Student: The target is a solute-binding protein family 3/N-terminal domain-containing protein from Alphaproteobacteria: MALAPARADDSFKRVIDQKTLTIGVALNPPWILKNADGKFAGYDIDLTSAMASDLGVDLKVVEVPWNDLKPRLLKGDFDLIASGYASTPERARDVVFSNPTGTADIRMVAATAGLGKKPGKVLKAPGYKIAVLSNSTDEAAAREAFPKATIMTFDSTAGVLAAVIGGDAQAMVATSPTPQMAARLYDAKLRMIGGPLLRTPEAFAMRPDDIRLIQYVNNWIVARTVDGTIPGFRRYWFDGFKWMSRLDNASKPEAAKPKQ

The starting nanobody is: DVQLVESGGGLVQPGGSLRLSCAASGFTVSSANMGWFRQAPGKEREFIGSIFGSDGTRFYAVSEKGRFTISRDNSKNTLYLQMNSLRPEDTAVYYCAALIIEKGEFVSYWGQGTLVTVSS

Computed backbone of the complex, before any changes:
């Protein structure tokens, strides 16, 4: 007889029996953001909401700092990570990734001041400060490409952006579309440097023992890719910044309804 | 403070044209991702198109099929929406929006909207 709950071994059965799919997230627009009423939105929310609906269960979202995603998944606090989480061989030692839900480039954006005509020399100098998301593919790519740089790590994409925009870091390495957005919004101050440092798939991450859940998620991704559902969500979130309507607004349109 | 003010809405006949304006203050229109949205009665807010970056790259919803054009005048800090070949289905409140980064976070700002009515 089993003496304790086999949560990792029974996650699919537990999801069905308790009518709840639980996901772990960290804020990472456009994969994960909060909308105007404080509810979560994003590409990974649309995917996991559609999956929960197909299962006939509710979606529960657990927000954690970026660095807590993997340890909290392994601890059993949620069934899957859904946060623009890159599938890498290194992470795959500890977790199981689904089939990819997309791919993204890792790019560099640097402060224009001090770069001159030969940015490669400046970028390779000891003490050059590069901001990255902690324990991420961004960090790994930055350390590989710029081994002499001072790598500044942050728990959130907001921290990385604030550091490079505010001048605490001279550059950032981040996952598309974030570096493109920052460079376009601050083109007097920041510029894109070079091509992709790395291209990685993004996927859901699950505990290794959750065999039945892993198989369901993979089959779901194939089916919803072929029928156009996932590509449709991808176009909404990654084309044209349509998702600006989903953010917590600094000013809400109080009189949005037509008047007589 | 960031503020967006739409104007130029009104009653127009089917097949007609209308130009909406969005006057911005508190930021420079060329340094934001800006967009036009609309909300018809009883429907969710719908994306029309956006313009972003200093180079003015544009993106439009497929449903508009070239009837609508986004432009901006940086000297007036104003965003425009030119709407041609208007149909009764285009009746909606039209909103201007801006996406800005504040303290590392993406923040959107919205105007109060301008009503466009397309009817005989």
């Amino acid at each position: 007889m089993a003496l304790a709950p086999a949560r990792a071994d029974d996650s699919f059965k537990r999801v069905i029996d308790q009518k709840t799919l639980t996901i772990g997230v960290a804020l990472n627009p456009p994969w994960i953001l909060k909308n105007a009423d404080g509810k979560f939105a994003g590409y990974d929310i649309d995917l996991t909401s559609a999956m929960a609906s197909d299962l006939g269960v509710d979606l529960k979202v657990v927000e954690v700092p970026w660095n807590d995603l993997k340890p909290r998944l392994l601890k059993g606090d949620f069934d899957l990570i859904a946060s623009g989480y890159a599938s890498t061989p290194e992470r795959a030692r500890d977790v199981v990734f689904s089939n990819p839900t997309g791919t993204a480039d890792i790019r560099m954006v640097a402060a224009t001041a001090g770069l001159g005509k030969k940015p490669g020399k400046v970028l390779k100098a000891p003490g050059y400060k590069i901001a990255v998301l902690s324990n991420s593919t961004d960090e790994a790519a930055a350390r590989e490409a710029f081994p002499k740089a001072t790598i500044m790590t942050f728990d959130s994409t907001a921290g990385v952006l604030a550091a490079v925009i505010g001048g605490d870091a001279q550059a950032m390495v981040a996952t598309s579309p974030t570096p493109q957005m920052a460079a376009r919004l601050y083109d007097a101050k920041l510029r894109m440097i070079g091509g992709p440092l790395l291209r990685t798939p993004e996927a859901f991450a699950m505990r290794p023992d959750d065999i039945r859940l892993i198989q369901y998620v993979n089959n779901w991704i194939v089916a919803r890719t072929v029928d156009g559902t996932i590509p449709g969500f991808r176009r909404y979130w990654f084309d044209g910044f349509k998702w600006m309507s989903r953010l917590d607004n600094a000013s809400k349109p109080e009189a949005a309804k037509p008047k007589q | 403070d960031v503020q967006l003010v739409e104007s130029g809405g009104g009653l127009v006949q089917p097949g007609g044209s209308l130009r909406l304006s969005c006057a911005a203050s508190g930021f420079t229109v060329s340094s934001a991702n800006m967009g036009w949205f609309r909300q018809a009665p009883g429907k969710e807010r719908e994306f029309i198109g956006s313009i972003f970056g200093s180079d003015g790259t544009r993106f439009y919803a497929v449903s508009e099929k070239g009837r609508f054009t986004i432009s901006r005048d940086n000297s007036k800090n104003t965003l425009y929406l030119q709407m041609n070949s208007l149909r009764p289905e285009d009746t909606a409140v039209y909103y201007c929006a801006a996406l800005i980064i504040e303290k590392g976070e993406f923040v959107s700002y919205w105007g109060q909207g301008t009503l466009v009515t397309v009817s005989s």

Tutor: All structures and binding outcomes here are computed predictions, not measurements.

Student: Numbering each chain sequentially, binder Gly53 in CDR2 grazes target Arg184. What does mutating glycine 53 to arginine do to affinity?

Tutor: It sharply lowers predicted affinity, and no reliable pose emerges. A long, positive side chain probably crowds or repels target Arg184. The starting design remains the parent.

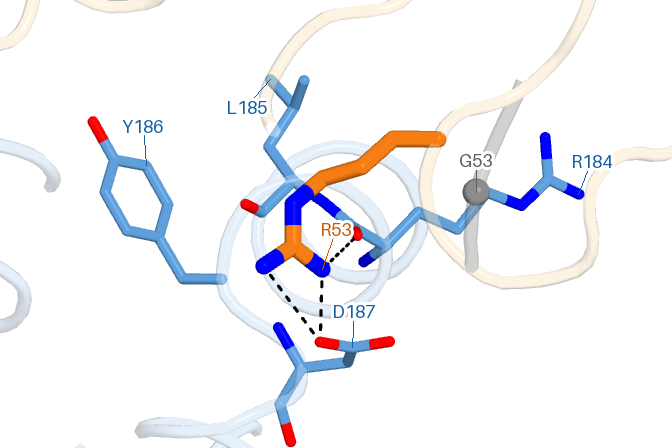
Glycine 53 to arginine, with the old residue gray, the new one orange, and target Arg184 through Asp187 blue. Only one of the repeated predictions is pictured each time, with dashes for its possible hydrogen bonds; the text counts only contacts that most of the models share.

Student: Binder Leu99 in CDR3 rests against target Phe241, Trp243 and Met244. Is binding preserved in the leucine 99 to phenylalanine variant?

Tutor: No, predicted binding is greatly reduced, and the binder's placement becomes uncertain. Both residues are hydrophobic, so the rigid ring may simply not fit.

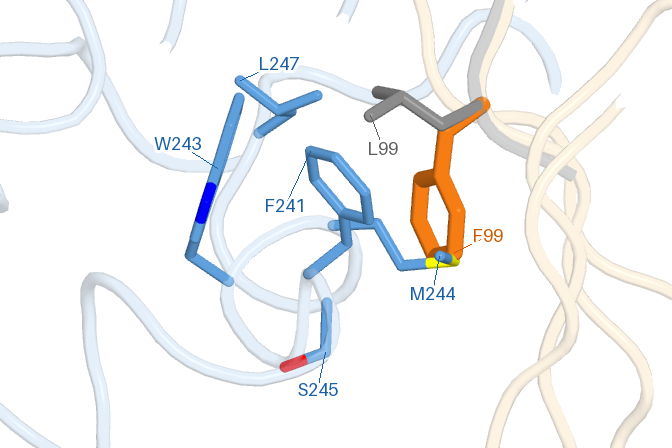
Leucine 99 to phenylalanine, overlaid on the parent's pose beside target Phe241, Trp243 and Met244.

Student: Binder Gly35 in CDR1 brushes target Met244. Explain briefly how glycine 35 to tyrosine changes binding.

Tutor: It severely erodes modelled binding, leaving no dependable complex. Glycine probably leaves room for the target that a ring would fill.

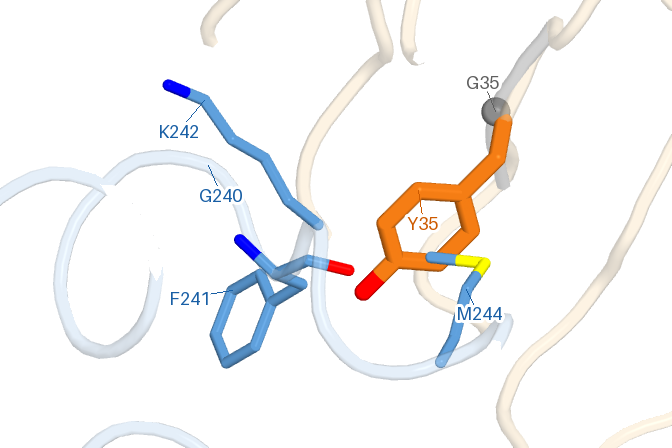
Glycine 35 to tyrosine, overlaid on the parent's pose near target Phe241 and Met244.

Student: Binder Phe106 in CDR3 nestles among target Pro29, Leu161, Met181 and Trp243. Characterise the outcome of phenylalanine 106 to alanine.

Tutor: Heavily impaired binding is predicted, without a trustworthy pose. The ring likely anchors the loop in a hydrophobic pocket that a methyl group cannot fill.

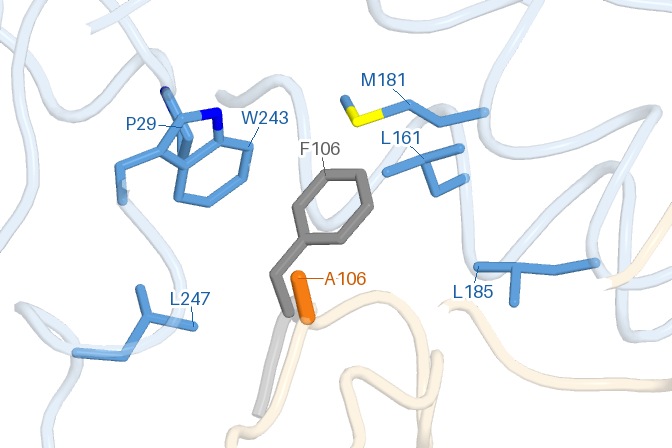
Phenylalanine 106 to alanine, overlaid on the parent's pose among target Pro29, Leu161, Met181 and Trp243.

Student: Binder Asn33 in CDR1 contacts target Phe241. How does asparagine 33 to isoleucine look for binding?

Tutor: Promising: predicted binding improves, and this variant becomes the parent. Isoleucine keeps target Phe241 and adds Met244. Binder Val107 gains target Ala250, while binder Ile101 loses target Ala182. A branched hydrocarbon probably suits this nonpolar patch better than an amide.

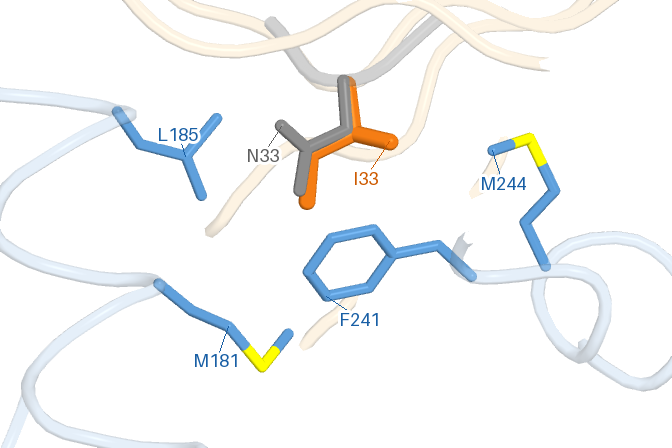
Asparagine 33 to isoleucine, with target Met181, Leu185, Phe241 and Met244.

Student: Binder Phe59 in CDR2 lies against target Asp239 and Gly240. Is phenylalanine 59 to arginine likely to hurt the interaction?

Tutor: Yes, it is predicted to hurt, so phenylalanine stays. Arginine retains only target Gly240. Binder Asp55 and Thr57 lose their respective salt bridge and hydrogen bond to target Arg184, and binder Ile33 loses target Met244. Flat packing seems more useful here than a positive charge.

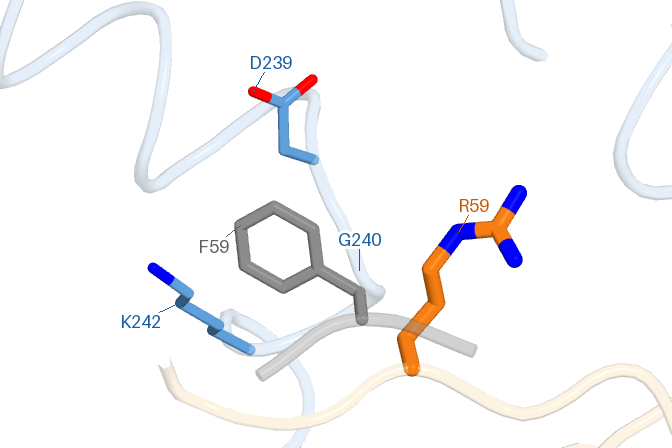
Phenylalanine 59 to arginine, with target Asp239, Gly240 and Lys242.

Student: Binder Val107 in CDR3 meets target Asn249 and Ala250. What does valine 107 to histidine do to affinity?

Tutor: Nothing meaningful; computed affinity holds steady, and the parent keeps valine. Histidine only skims target Leu247, while binder Val93 picks up target Pro258. The original contacts appear dispensable.

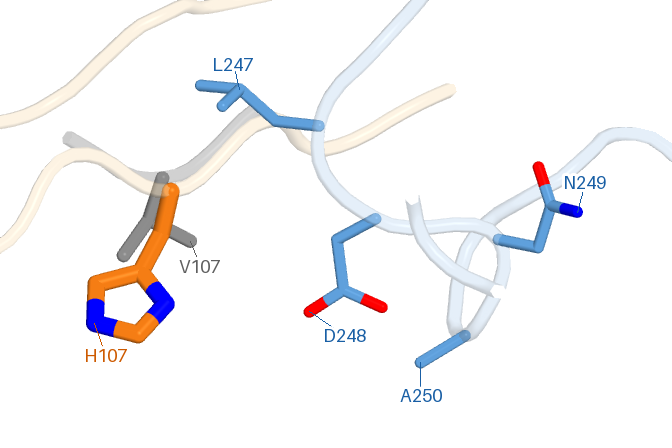
Valine 107 to histidine, with target Leu247 through Ala250.

Student: Back at binder Leu99, against target Phe241, Trp243 and Met244, is binding preserved with leucine 99 to aspartate?

Tutor: No, expected binding falls steeply, and no convincing arrangement is found. Burying a short, charged side chain among hydrophobic residues is probably costly.

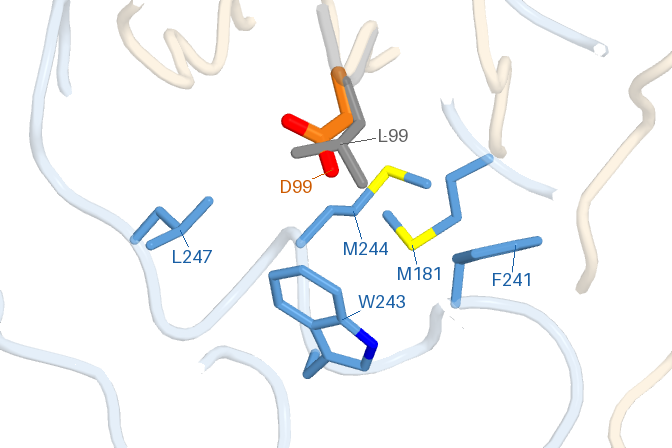
Leucine 99 to aspartate, overlaid on the parent's pose beside target Phe241, Trp243 and Met244.

Student: Binder Ile100 in CDR3 has no consistent target contact. Explain how isoleucine 100 to arginine changes binding.

Tutor: It boosts predicted binding, so Arg100 joins Ile33 in the parent. Arginine has no lasting contact either, and binder Ile101 loses its packing against target Tyr186. The contacts don't explain this gain.

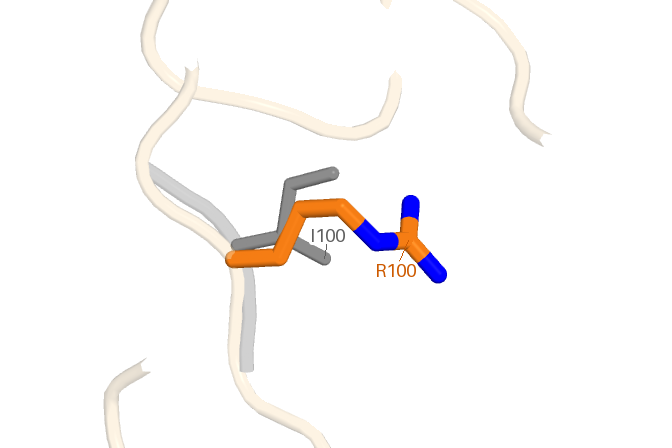
Isoleucine 100 to arginine, with no target residue near enough to draw.

Student: Binder Glu105 in CDR3 lightly touches target Ala158. Characterise the outcome of glutamate 105 to tyrosine.

Tutor: Essentially unchanged binding is predicted, so glutamate stays. Tyrosine settles against target Ala158 and binder Ile101 regains packing with target Tyr186, but binder Phe106 loses target Leu161. These changes may cancel out.

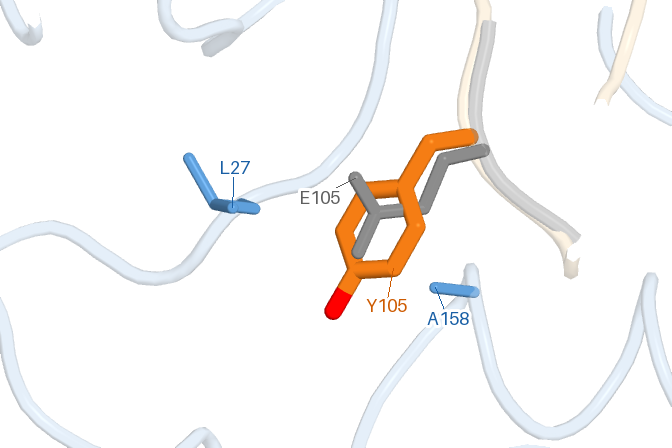
Glutamate 105 to tyrosine, with target Leu27 and Ala158.

Student: Again at the binder leucine facing target Phe241, Trp243 and Met244, how does leucine 99 to lysine look?

Tutor: Poor; modelled binding deteriorates badly, and the pose shifts. Lysine hydrogen-bonds to the target's Trp243 backbone and Asn249, and lies along its Met244 and Leu247. Despite some new contacts elsewhere, binder Ile33 loses target Phe241, and binder Phe37 loses target Met244 and Ser245. Accommodating the charge probably disrupts the hydrophobic fit.

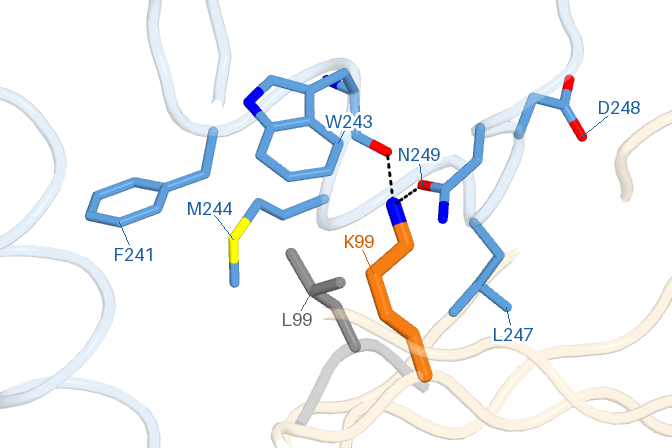
Leucine 99 to lysine, with target Trp243, Met244, Leu247 and Asn249.

Student: Binder Gly104 in CDR3 just reaches target Ala158, Leu161 and Ala162. Is glycine 104 to leucine likely to hurt?

Tutor: Yes, the predicted loss is large. Leucine presses against target Ala158 and Ala162, and binder Arg45 and Trp110 gain contacts with target Asp248. However, binder Ile101 loses target Ile165, and binder Phe106 loses target Leu161. Added bulk may push the loop off this helix.

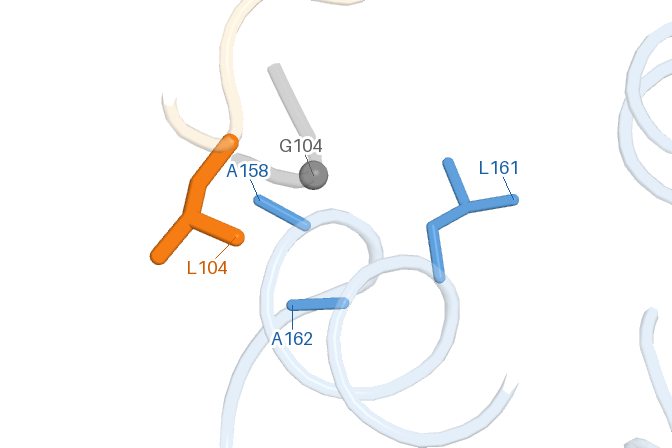
Glycine 104 to leucine, with target Ala158, Leu161 and Ala162.

Student: At that same light contact with the target helix, what does glycine 104 to tyrosine do to affinity?

Tutor: It greatly lowers computed affinity, although tyrosine contacts target Ala162 and Ile165, and binder Tyr95 gains target Pro253. Extra contacts apparently cannot replace glycine's small size or backbone freedom.

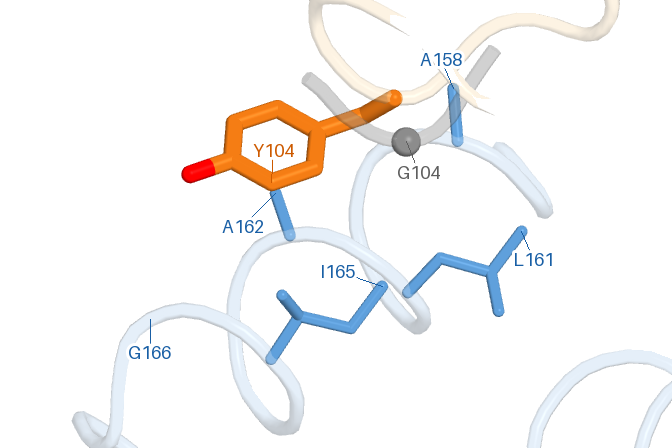
Glycine 104 to tyrosine, with target Ala158, Leu161, Ala162 and Ile165.

Student: Binder Ile33 now touches target Leu185, Phe241 and Met244. Is binding preserved in the isoleucine 33 to methionine variant?

Tutor: No, predicted binding is much reduced. Methionine keeps only target Phe241, and binder Leu99 loses target Trp243, though binder Ile101 regains packing with target Tyr186. Isoleucine's branched shape seems to matter beyond its hydrophobicity.

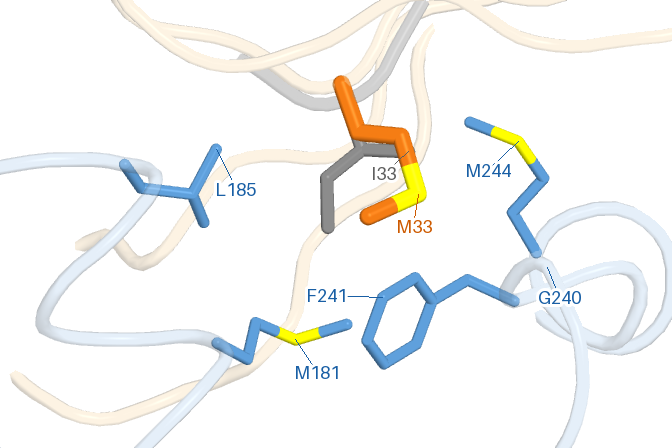
Isoleucine 33 to methionine, with target Leu185, Phe241 and Met244.

Student: Returning to binder Gly104, beside target Ala158, Leu161 and Ala162, explain how glycine 104 to aspartate changes binding.

Tutor: It strongly erodes expected binding. Aspartate contacts only target Ala162, while binder Ile33 adds target Met181. Aliphatic, aromatic and acidic replacements all fare badly, suggesting a limit of space or loop geometry.

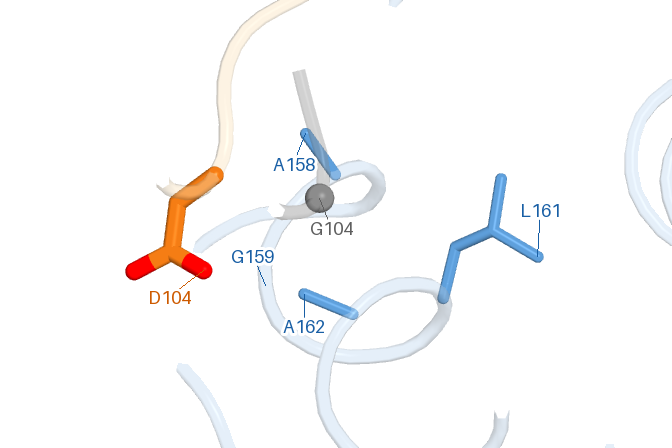
Glycine 104 to aspartate, with target Ala158, Gly159, Leu161 and Ala162.

Student: Binder Phe52 in CDR2 leans on target Arg184 and Phe241. Characterise the outcome of phenylalanine 52 to tyrosine.

Tutor: Improved binding is predicted, and the mutation is kept. Tyrosine holds both contacts, while binder Ile33 loses target Met244. The hydroxyl may suit the polar surroundings of target Arg184, but no new hydrogen bond appears, so the cause is unclear.

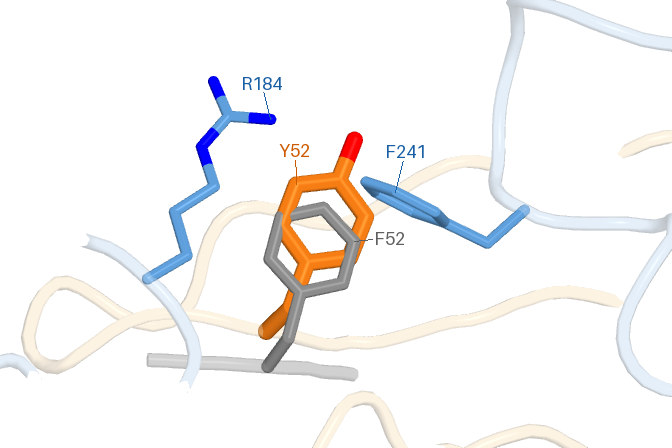
Phenylalanine 52 to tyrosine, with target Arg184 and Phe241.

Student: Which variant is best overall?

Tutor: The one combining asparagine 33 to isoleucine, isoleucine 100 to arginine and phenylalanine 52 to tyrosine. Its interface is confidently modelled, and its predicted binding is far better than the starting design's.

Its sequence is: DVQLVESGGGLVQPGGSLRLSCAASGFTVSSAIMGWFRQAPGKEREFIGSIYGSDGTRFYAVSEKGRFTISRDNSKNTLYLQMNSLRPEDTAVYYCAALRIEKGEFVSYWGQGTLVTVSS

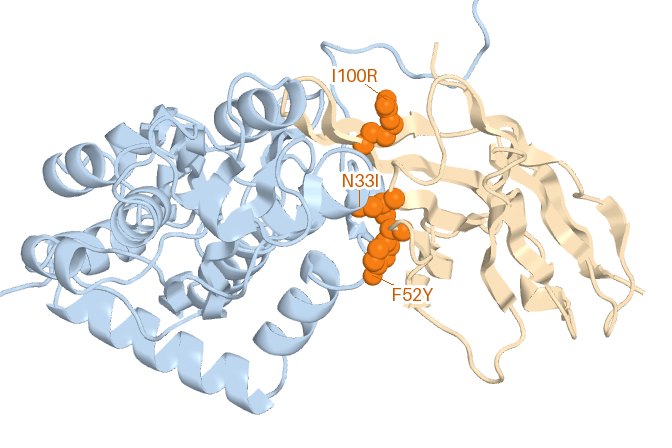
The final complex, with the target pale blue, the binder pale orange and the mutated side chains as orange spheres.

Student: What does this target want from a binder?

Tutor: The predictions favor a closely fitted hydrophobic core: binder Leu99 against target Phe241, Trp243 and Met244, binder Phe106 against target Pro29, Met181 and Trp243, and the binder's branched Ile33 against target Leu185 and Phe241.

Around that core, they favor aromatic rings, with binder Tyr52 beside target Arg184 and binder Phe59 over target Asp239 and Gly240. Arginine is preferred to isoleucine at binder position 100 for unclear reasons, while 105 and 107 each tolerate the one replacement tried. The binder's framework Phe37, Phe47 and Trp110 add packing, and its Ser50, Ser54 and Ser108 add hydrogen bonds, though no variant tests them.

On the binder, the predictions argue against charge or a ring at 99, methionine at 33, arginine at 59 and trimming the ring at 106. They also favor keeping glycine at 35, 53 and 104, where light contact may mean there is little room to spare.